# A minibinder against a Burkholderiaceae Tox-REase-5 domain-containing protein

Target sequence: MNPEPRRYQARITGFEYGIVTNGQGRETSQGWNMEWAWLGTDFDGFQPSQCLLQEAKGNYDQFIGADDKPKPFFVGFKRMADQIFDQGTTVRANPPARLTWYFQTPKTREYMISTLRAAGVPSVNQP

Starting binder sequence: MSIREQMLRVGERIIRLAEEIMKHPDAPIPAVTPEGARVTRAADGTVTIEPDEFRLRVSPLDDDR

Backbone model:
């Protein structure tokens, strides 16, 4: 498995995963997965000095078809939409907390941008 | 405590503890810190740090995700 999506989340949230390849080329767990809960809602990251909660999404471009429609049976964009609204509701009710969604690739972000705007959730493309 | 104060004060304390845990993965983890945060370790190695309004979970990397 390519560790790049895990490195992206770590880069955005400020934690680095350590992935150790054993003598037979297999990954073993040397890294950490971090998850924040605040007021009953989960987030990928938290920057306290900025009052900033974070969500980081890697490259989902392969699940967007040639007509810019999602591939059949892929439910990940629906889950993403549910996340956007749940996180947005929690953060919006509790100023000065802020929420930013970070996308590794522009195509994935562009696919979700109308949902993000409808929920009032800022987003950026930050490779 | 205000939301801003809560986020800054509690959040920074949890982050510092998590960084110490990650620097010393084989060291014992205390059940309660001197500041009163609850710290638990599950059988799968997941560590949970639970101040009142925030919970941080630090778990071994899951390759299936």
């Amino acid at each position: 498995m390519n560790p790049e999506p895990r490195r992206y989340q770590a880069r955005i949230t400020g934690f680095e995963y350590g992935i150790v390849t054993n003598g037979q080329g297999r990954e073993t767990s040397q890294g950490w997965n971090m998850e924040w809960a605040w007021l009953g809602t989960d987030f990928d990251g938290f920057q306290p000095s900025q009052c900033l909660l974070q969500e980081a999404k890697g490259n989902y471009d392969q699940f967007i078809g040639a007509d810019d429609k999602p591939k059949p049976f892929f439910v990940g964009f629906k889950r993403m939409a549910d996340q956007i609204f749940d996180q947005g509701t929690t953060v919006r009710a509790n100023p000065p907390a802020r929420l930013t969604w970070y996308f590794q690739t522009p195509k994935t972000r562009e696919y979700m941008i109308s949902t993000l705007r409808a929920a009032g959730v800022p987003s950026v493309n930050q490779p | 405590m205000s939301i801003r104060e809560q986020m800054l004060r509690v959040g920074e304390r949890i982050i510092r503890l998590a960084e110490e845990i990650m620097k010393h993965p084989d060291a014992p983890i205390p059940a309660v810190t001197p500041e009163g945060a609850r710290v638990t370790r599950a059988a799968d190695g997941t560590v949970t740090i639970e101040p009142d309004e925030f919970r941080l979970r630090v778990s071994p990397l899951d390759d299936d995700r």

All structures and binding changes here are computed predictions for each variant, not measurements.

## The binder strand along target residues 31–39

The first mutant is F54A. In the starting design, F54 sits on the binder's third strand, against the target's aromatic W36, W38 and F46. For binding to the target, F54A is predicted to be severely detrimental. No reliable bound structure emerges, probably because a methyl group cannot fill the space of a ring among three aromatics. The starting sequence remains the working design.

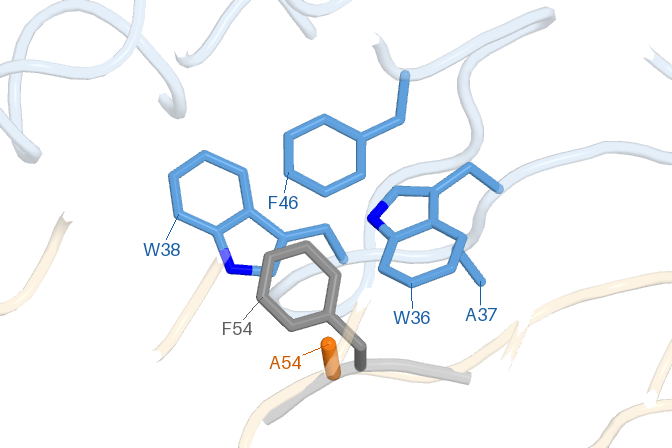
F54A beside target W36, W38 and F46, with the old side chain in gray, the new one in orange and target residues in blue. Dashes in these pictures mark polar contacts in a single prediction; the text follows the consensus of the predictions, so the two can differ.

V58A shortens a residue on the same strand that rests on target W32. With this change applied, binding is expected to be greatly reduced. The binder cannot be placed with confidence, which suggests that valine's branched side chain gives needed nonpolar cover to the tryptophan. V58 stays.

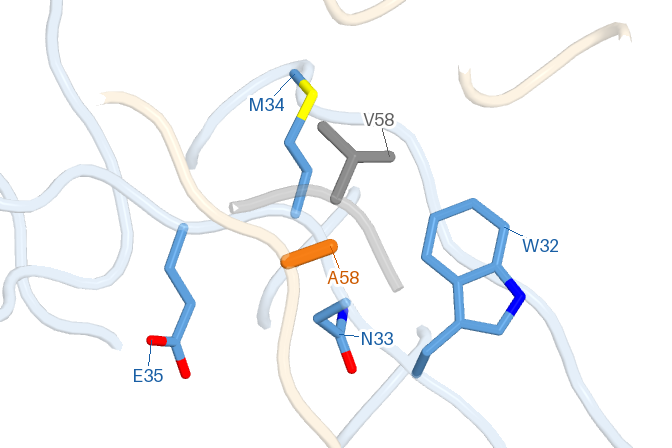
V58A beside target W32, N33, M34 and E35.

The next mutant combines I3V, I14D, R57V and L61I. On the binder's first helix, I3 touches target W38 and P96, and I14 touches target W36. On the strand, R57 and L61 form backbone hydrogen bonds with target E35 and G31 respectively, and L61 also meets target R6. Engineered into the working design, the set sharply loosens predicted binding and is dropped. There is no dependable complex to inspect. Placing a charged aspartate against W36 is a plausible cause, but no change is isolated.

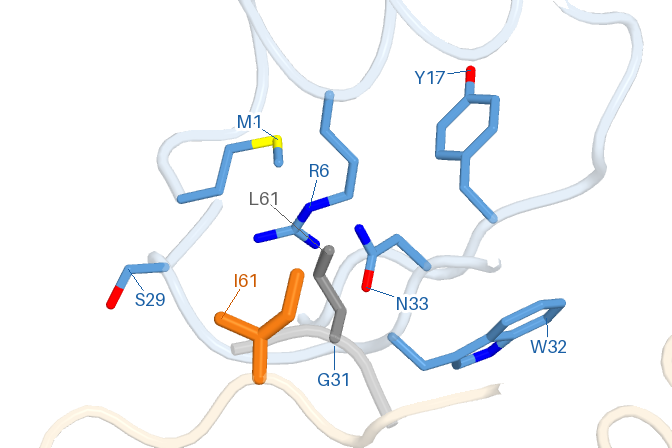
L61I, one of the combined changes, near target R6, G31 and W32.

M22I, I29V, E53D and L61F also come together. The binder's helical M22 lies on target W32, and L61 on target R6 and G31. Of the two loop residues, I29 has no steady target contact and E53 only grazes target A37, W38 and L39. Against the target, this form is predicted to perform better than the working design, and all four changes are carried forward.

I22 now reaches target F15 and Y17 as well as W32. D53 lies against target L39 and forms a backbone hydrogen bond with it, while V29 still has no lasting contact. F61 keeps the leucine's contacts and adds target I19, Q30 and W32. Elsewhere, binder I3 meets target N94, binder P60 meets target W32, and binder D62 hydrogen-bonds to target S29. Wider packing around W32 and longer strand pairing may both help, though the credit cannot be divided.

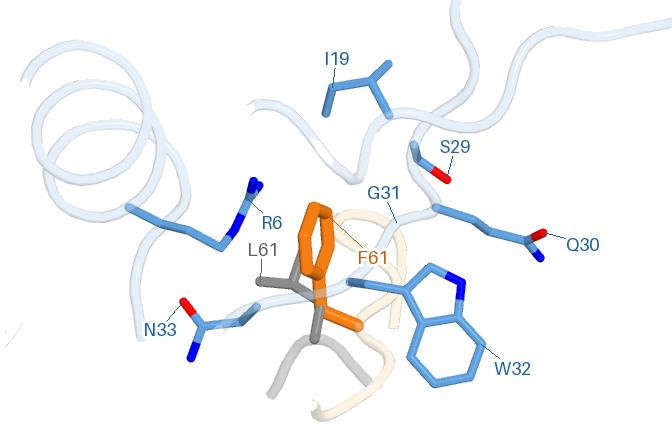
L61F, one of the combined changes, with target R6, I19, Q30, G31 and W32.

L56F puts a ring in the middle of the binder strand, where leucine lies against target M34 and W36. The predicted affinity conferred by L56F trails that of the working design by a wide margin. No trustworthy binding mode is found. The space probably suits leucine's size and shape, leaving little room for a rigid ring.

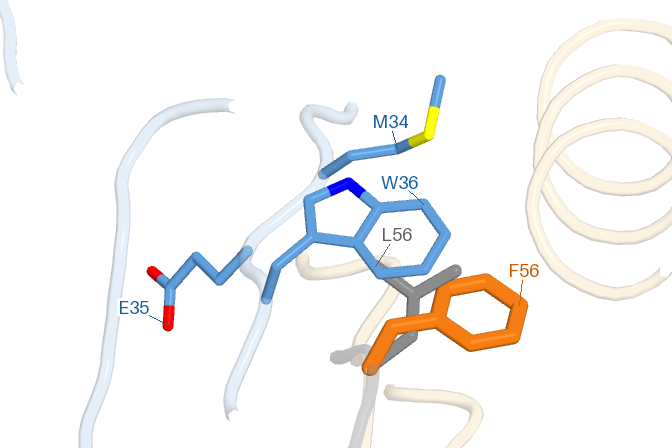
L56F beside target M34, E35 and W36.

R57Y, V58L, S59Y and F61W remodel the strand together. R57 and S59 pair through their backbones with target E35 and N33, V58 touches target W32, and F61 covers target R6, I19 and Q30 through W32. For binding to the target, the combination is predicted to be detrimental, and it is not kept.

The backbone bonds survive, and the side chains add contacts: Y57 with target E35, L58 with M34, and Y59 with N33 and E35. W61 hydrogen-bonds to the backbone of target W32. However, binder R55 loses its packing on target A37 and its salt bridge to D42, and binder D64 leaves target S29. The added bulk may disturb the strand's seating, so new contacts need not mean a better fit.

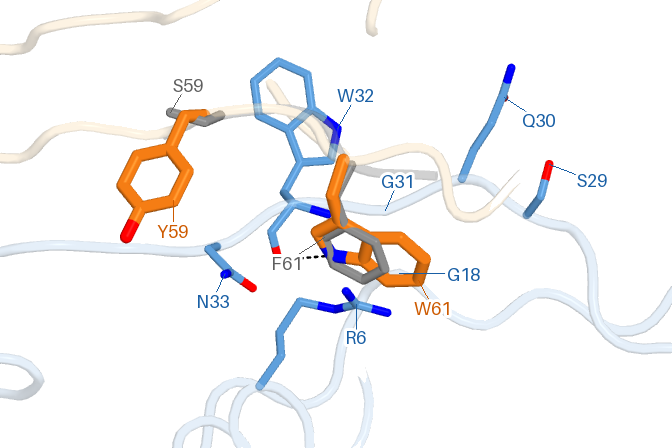
F61W and S59Y near target R6, G31, W32 and N33.

R55Y replaces the arginine that pairs with the backbone of target A37, rests on that residue and forms a salt bridge with target D42. With R55Y applied, modelled binding is greatly reduced. The complex is too uncertain to read contacts from. One possibility is that a broad, stiff ring fits poorly where a slender, flexible side chain lay.

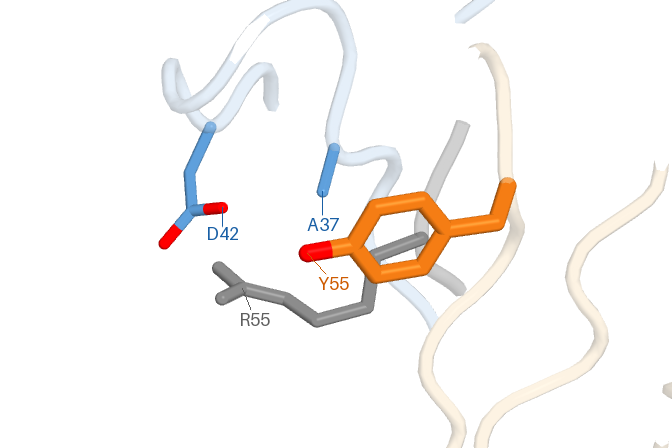
R55Y beside target A37 and D42.

L56W returns to the leucine that touches target M34 and W36. Engineered into the working design, it is predicted to loosen binding drastically. As with phenylalanine, no credible bound arrangement results, which supports the inference that this site cannot house a large aromatic.

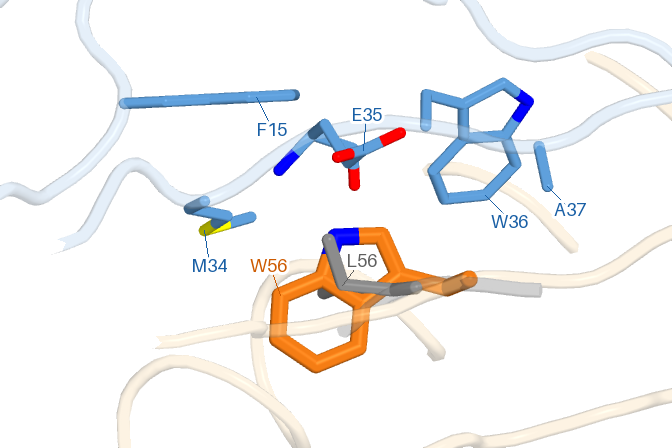
L56W among target F15, M34 and W36.

P60Y changes a strand proline that leans on target W32. Against the target, the P60Y form is predicted to perform far worse than the working design. Its position on the target is unresolved. Proline may hold the backbone in a useful shape, or tyrosine may be too large beside W32.

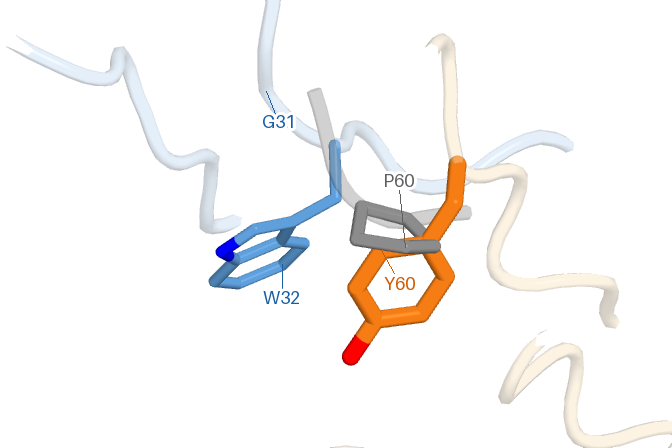
P60Y beside target G31 and W32.

## The binder helix and the flanks of the strand

E12K, I22Q, R55V and D62H span helix and strand. E12 only brushes target P48, while I22 sits against target F15, Y17 and W32. R55 engages target A37 and D42, and D62 hydrogen-bonds to target S29 and Q30. The computed affinity of this mutant falls far short of the working design's, and it is set aside. No reliable complex is obtained. A polar glutamine in an aromatic patch could be costly, but so could the accompanying changes.

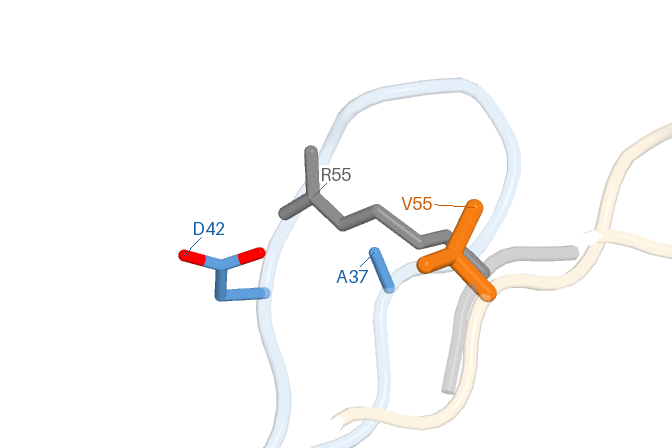
R55V, one of the combined changes, beside target A37 and D42.

I14M alters a helix residue that rests on target W36. For binding to the target, I14M is predicted to be beneficial, and it joins the working design. Methionine touches the same tryptophan and gains no new partner. Its longer, unbranched side chain may simply settle more closely on the indole ring.

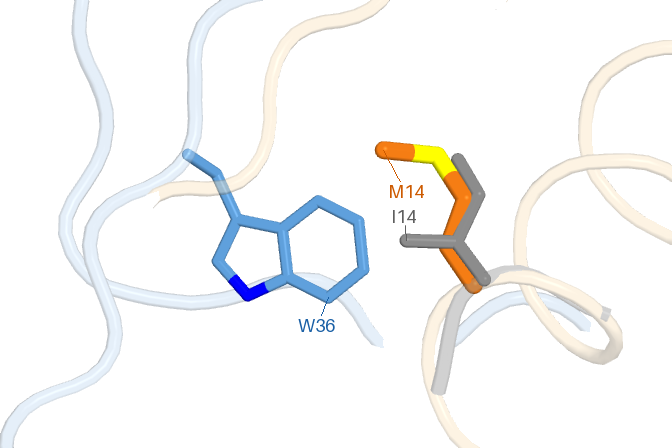
I14M beside target W36.

P51Y lies on the binder's second strand, where proline makes no consistent contact with the target. With P51Y applied, binding is expected to be enhanced, and the change is kept. Tyrosine makes no consistent contact either, so the contacts do not explain the gain. An effect on the binder's own fold is possible.

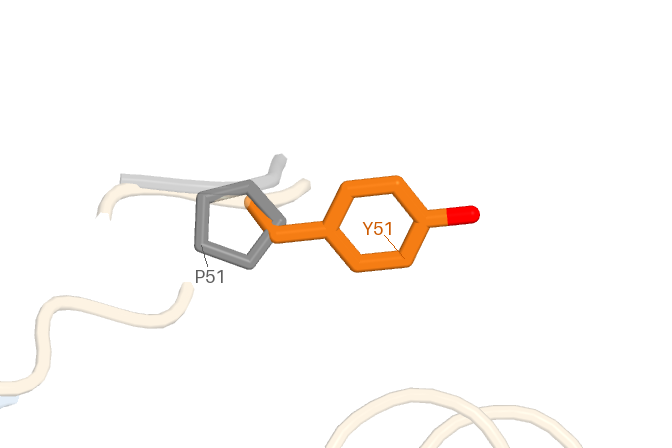
P51Y, with no target residue close enough to be drawn.

I3E introduces a charge near the start of the helix, where isoleucine touches target N94 and P96. Engineered into the working design, it roughly preserves predicted binding. Glutamate only skims target P95 and P96, so close packing at this edge seems to matter little. I3 is retained.

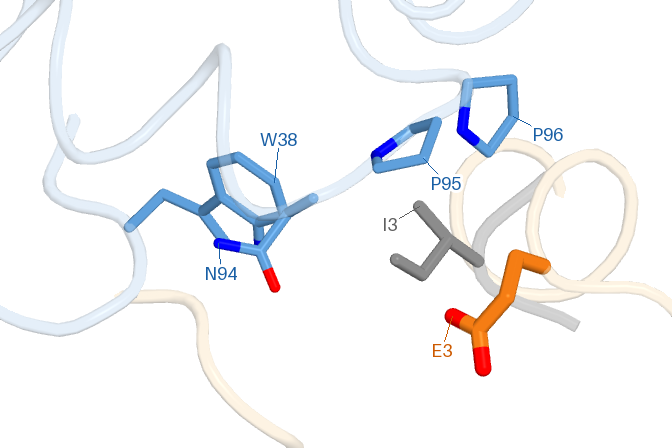
I3E near target N94, P95 and P96.

D62H, now alone, replaces the aspartate at the strand's end that hydrogen-bonds to target S29 and Q30. Against the target, this form is modelled as about on a par with the working design, and it is not adopted. Histidine makes only glancing contact with target P3, S29 and Q30. Nearby, binder D63 trades its salt bridge with target R6 for one with R7, and the backbone of binder P60 gains a hydrogen bond to target R6. This end appears able to offset lost polar contacts with new ones.

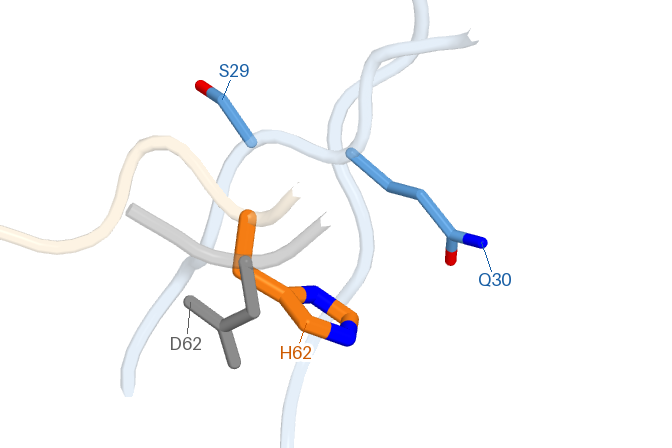
D62H near target S29 and Q30, with the old binder laid onto the new pose.

## The patch around target F15 and W32

I22V trims a helix isoleucine that, in the current working design, touches target F15 and W32. The predicted affinity conferred by I22V about equals that of the working design, so I22 stays. Valine keeps W32 and meets target Y17 in place of F15. A slightly smaller branched side chain apparently serves as well.

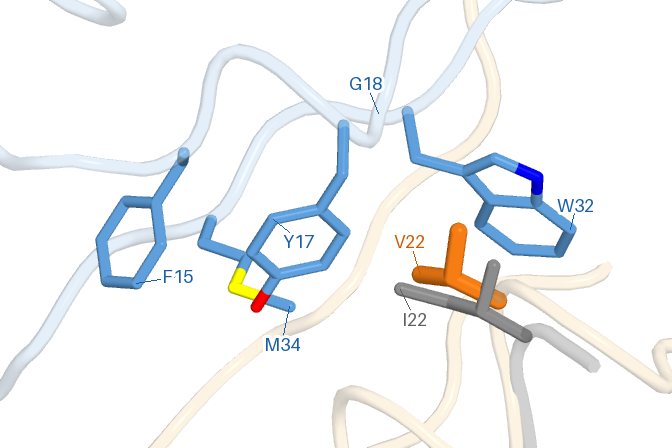
I22V among target F15, Y17 and W32.

I22A cuts the same side chain, which spans target F15 and W32, back to a methyl group. For binding to the target, I22A is predicted to be detrimental. Alanine touches only W32, and binder P60 loses its own contact with that ring. Binder I15 picks up target F15, but this seems not to make up for the missing volume.

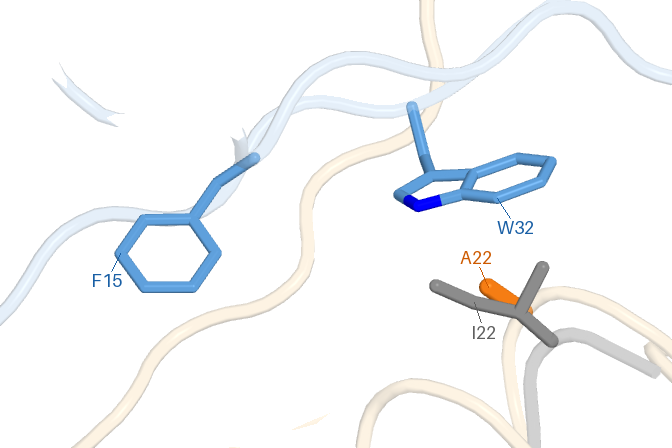
I22A beside target F15 and W32.

I22W instead puts a large ring where isoleucine meets target F15 and W32. With I22W applied, computed binding is reduced. Tryptophan, like alanine, touches only W32. The site probably prefers a compact, branched shape that can reach both W32 and a neighboring aromatic.

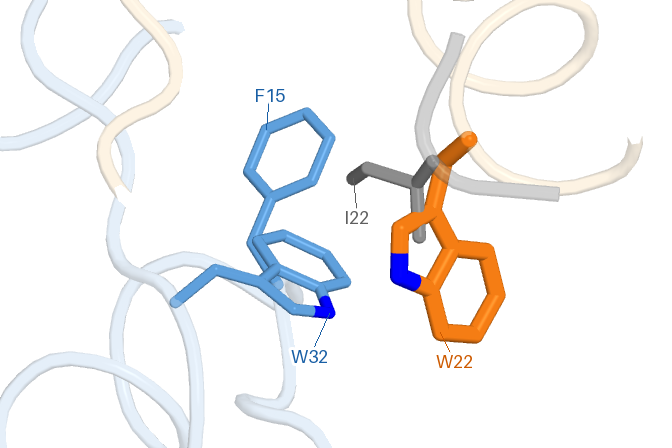
I22W beside target F15 and W32.

## The polar contact at target D42

R55Q removes the charge from the strand residue that lies on target A37 and forms a salt bridge with target D42. Engineered into the working design, it leaves predicted binding about the same, and R55 is retained. Glutamine keeps only the backbone bond to A37, while binder R57 takes up a salt bridge with D42. The charge at position 55 thus looks dispensable, perhaps because a neighbor can supply it, and the loss with tyrosine more likely reflects shape.

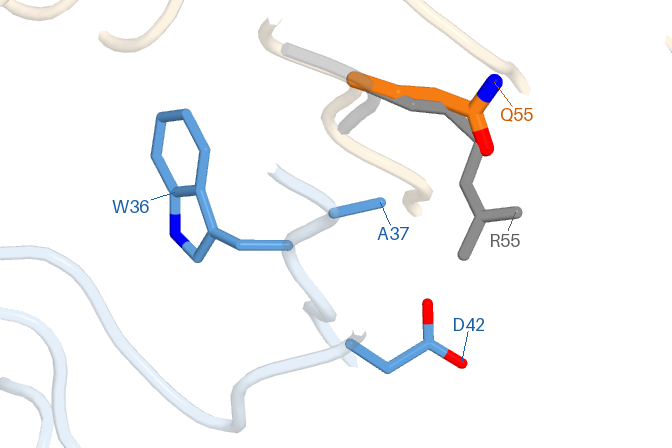
R55Q beside target W36, A37 and D42.

## The whole interface

The best design carries I14M, M22I, I29V, P51Y, E53D and L61F. It is predicted to bind far better than the starting design, and its interface is modelled with confidence.

Final binder sequence: MSIREQMLRVGERMIRLAEEIIKHPDAPVPAVTPEGARVTRAADGTVTIEYDDFRLRVSPFDDDR

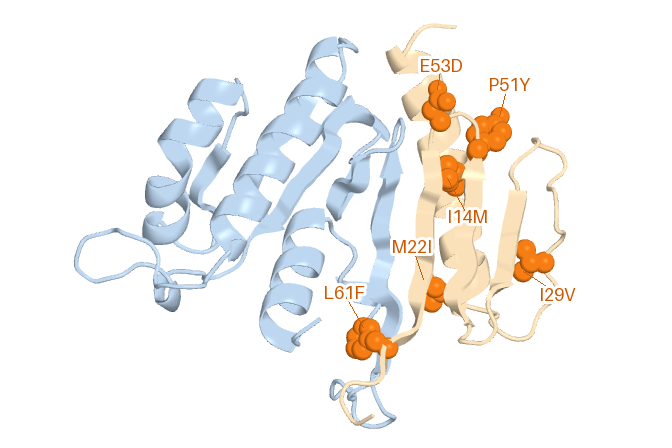
The final complex, with the target in pale blue, the binder in pale orange and the side chains that differ from the start as orange spheres.

The predictions favor a binder strand whose positions 53, 55, 57, 59 and 61 pair by backbone with target L39, A37, E35, N33 and G31. Between them belong closely fitted nonpolar side chains: phenylalanine at 54 against target W36, W38 and F46, leucine at 56 against M34 and W36, and valine at 58 against W32. Proline suits position 60. Phenylalanine at 61 fits the patch by target R6, though it arrives only as part of a group.

On the binder helix, the predictions favor methionine at 14 against target W36, and isoleucine or valine at 22 by target W32. Binder M7 also lies against target W38 and F46, but no mutant tests it. The edges are more forgiving, with glutamate at 3, glutamine at 55 and histidine at 62 each tolerated.

The changes to avoid, by these predictions, are alanine at binder positions 22, 54 and 58, and large aromatics at 22, 55, 56 and 60. Although this target surface is rich in aromatics, it appears to reward side chains of matching size and shape over added bulk.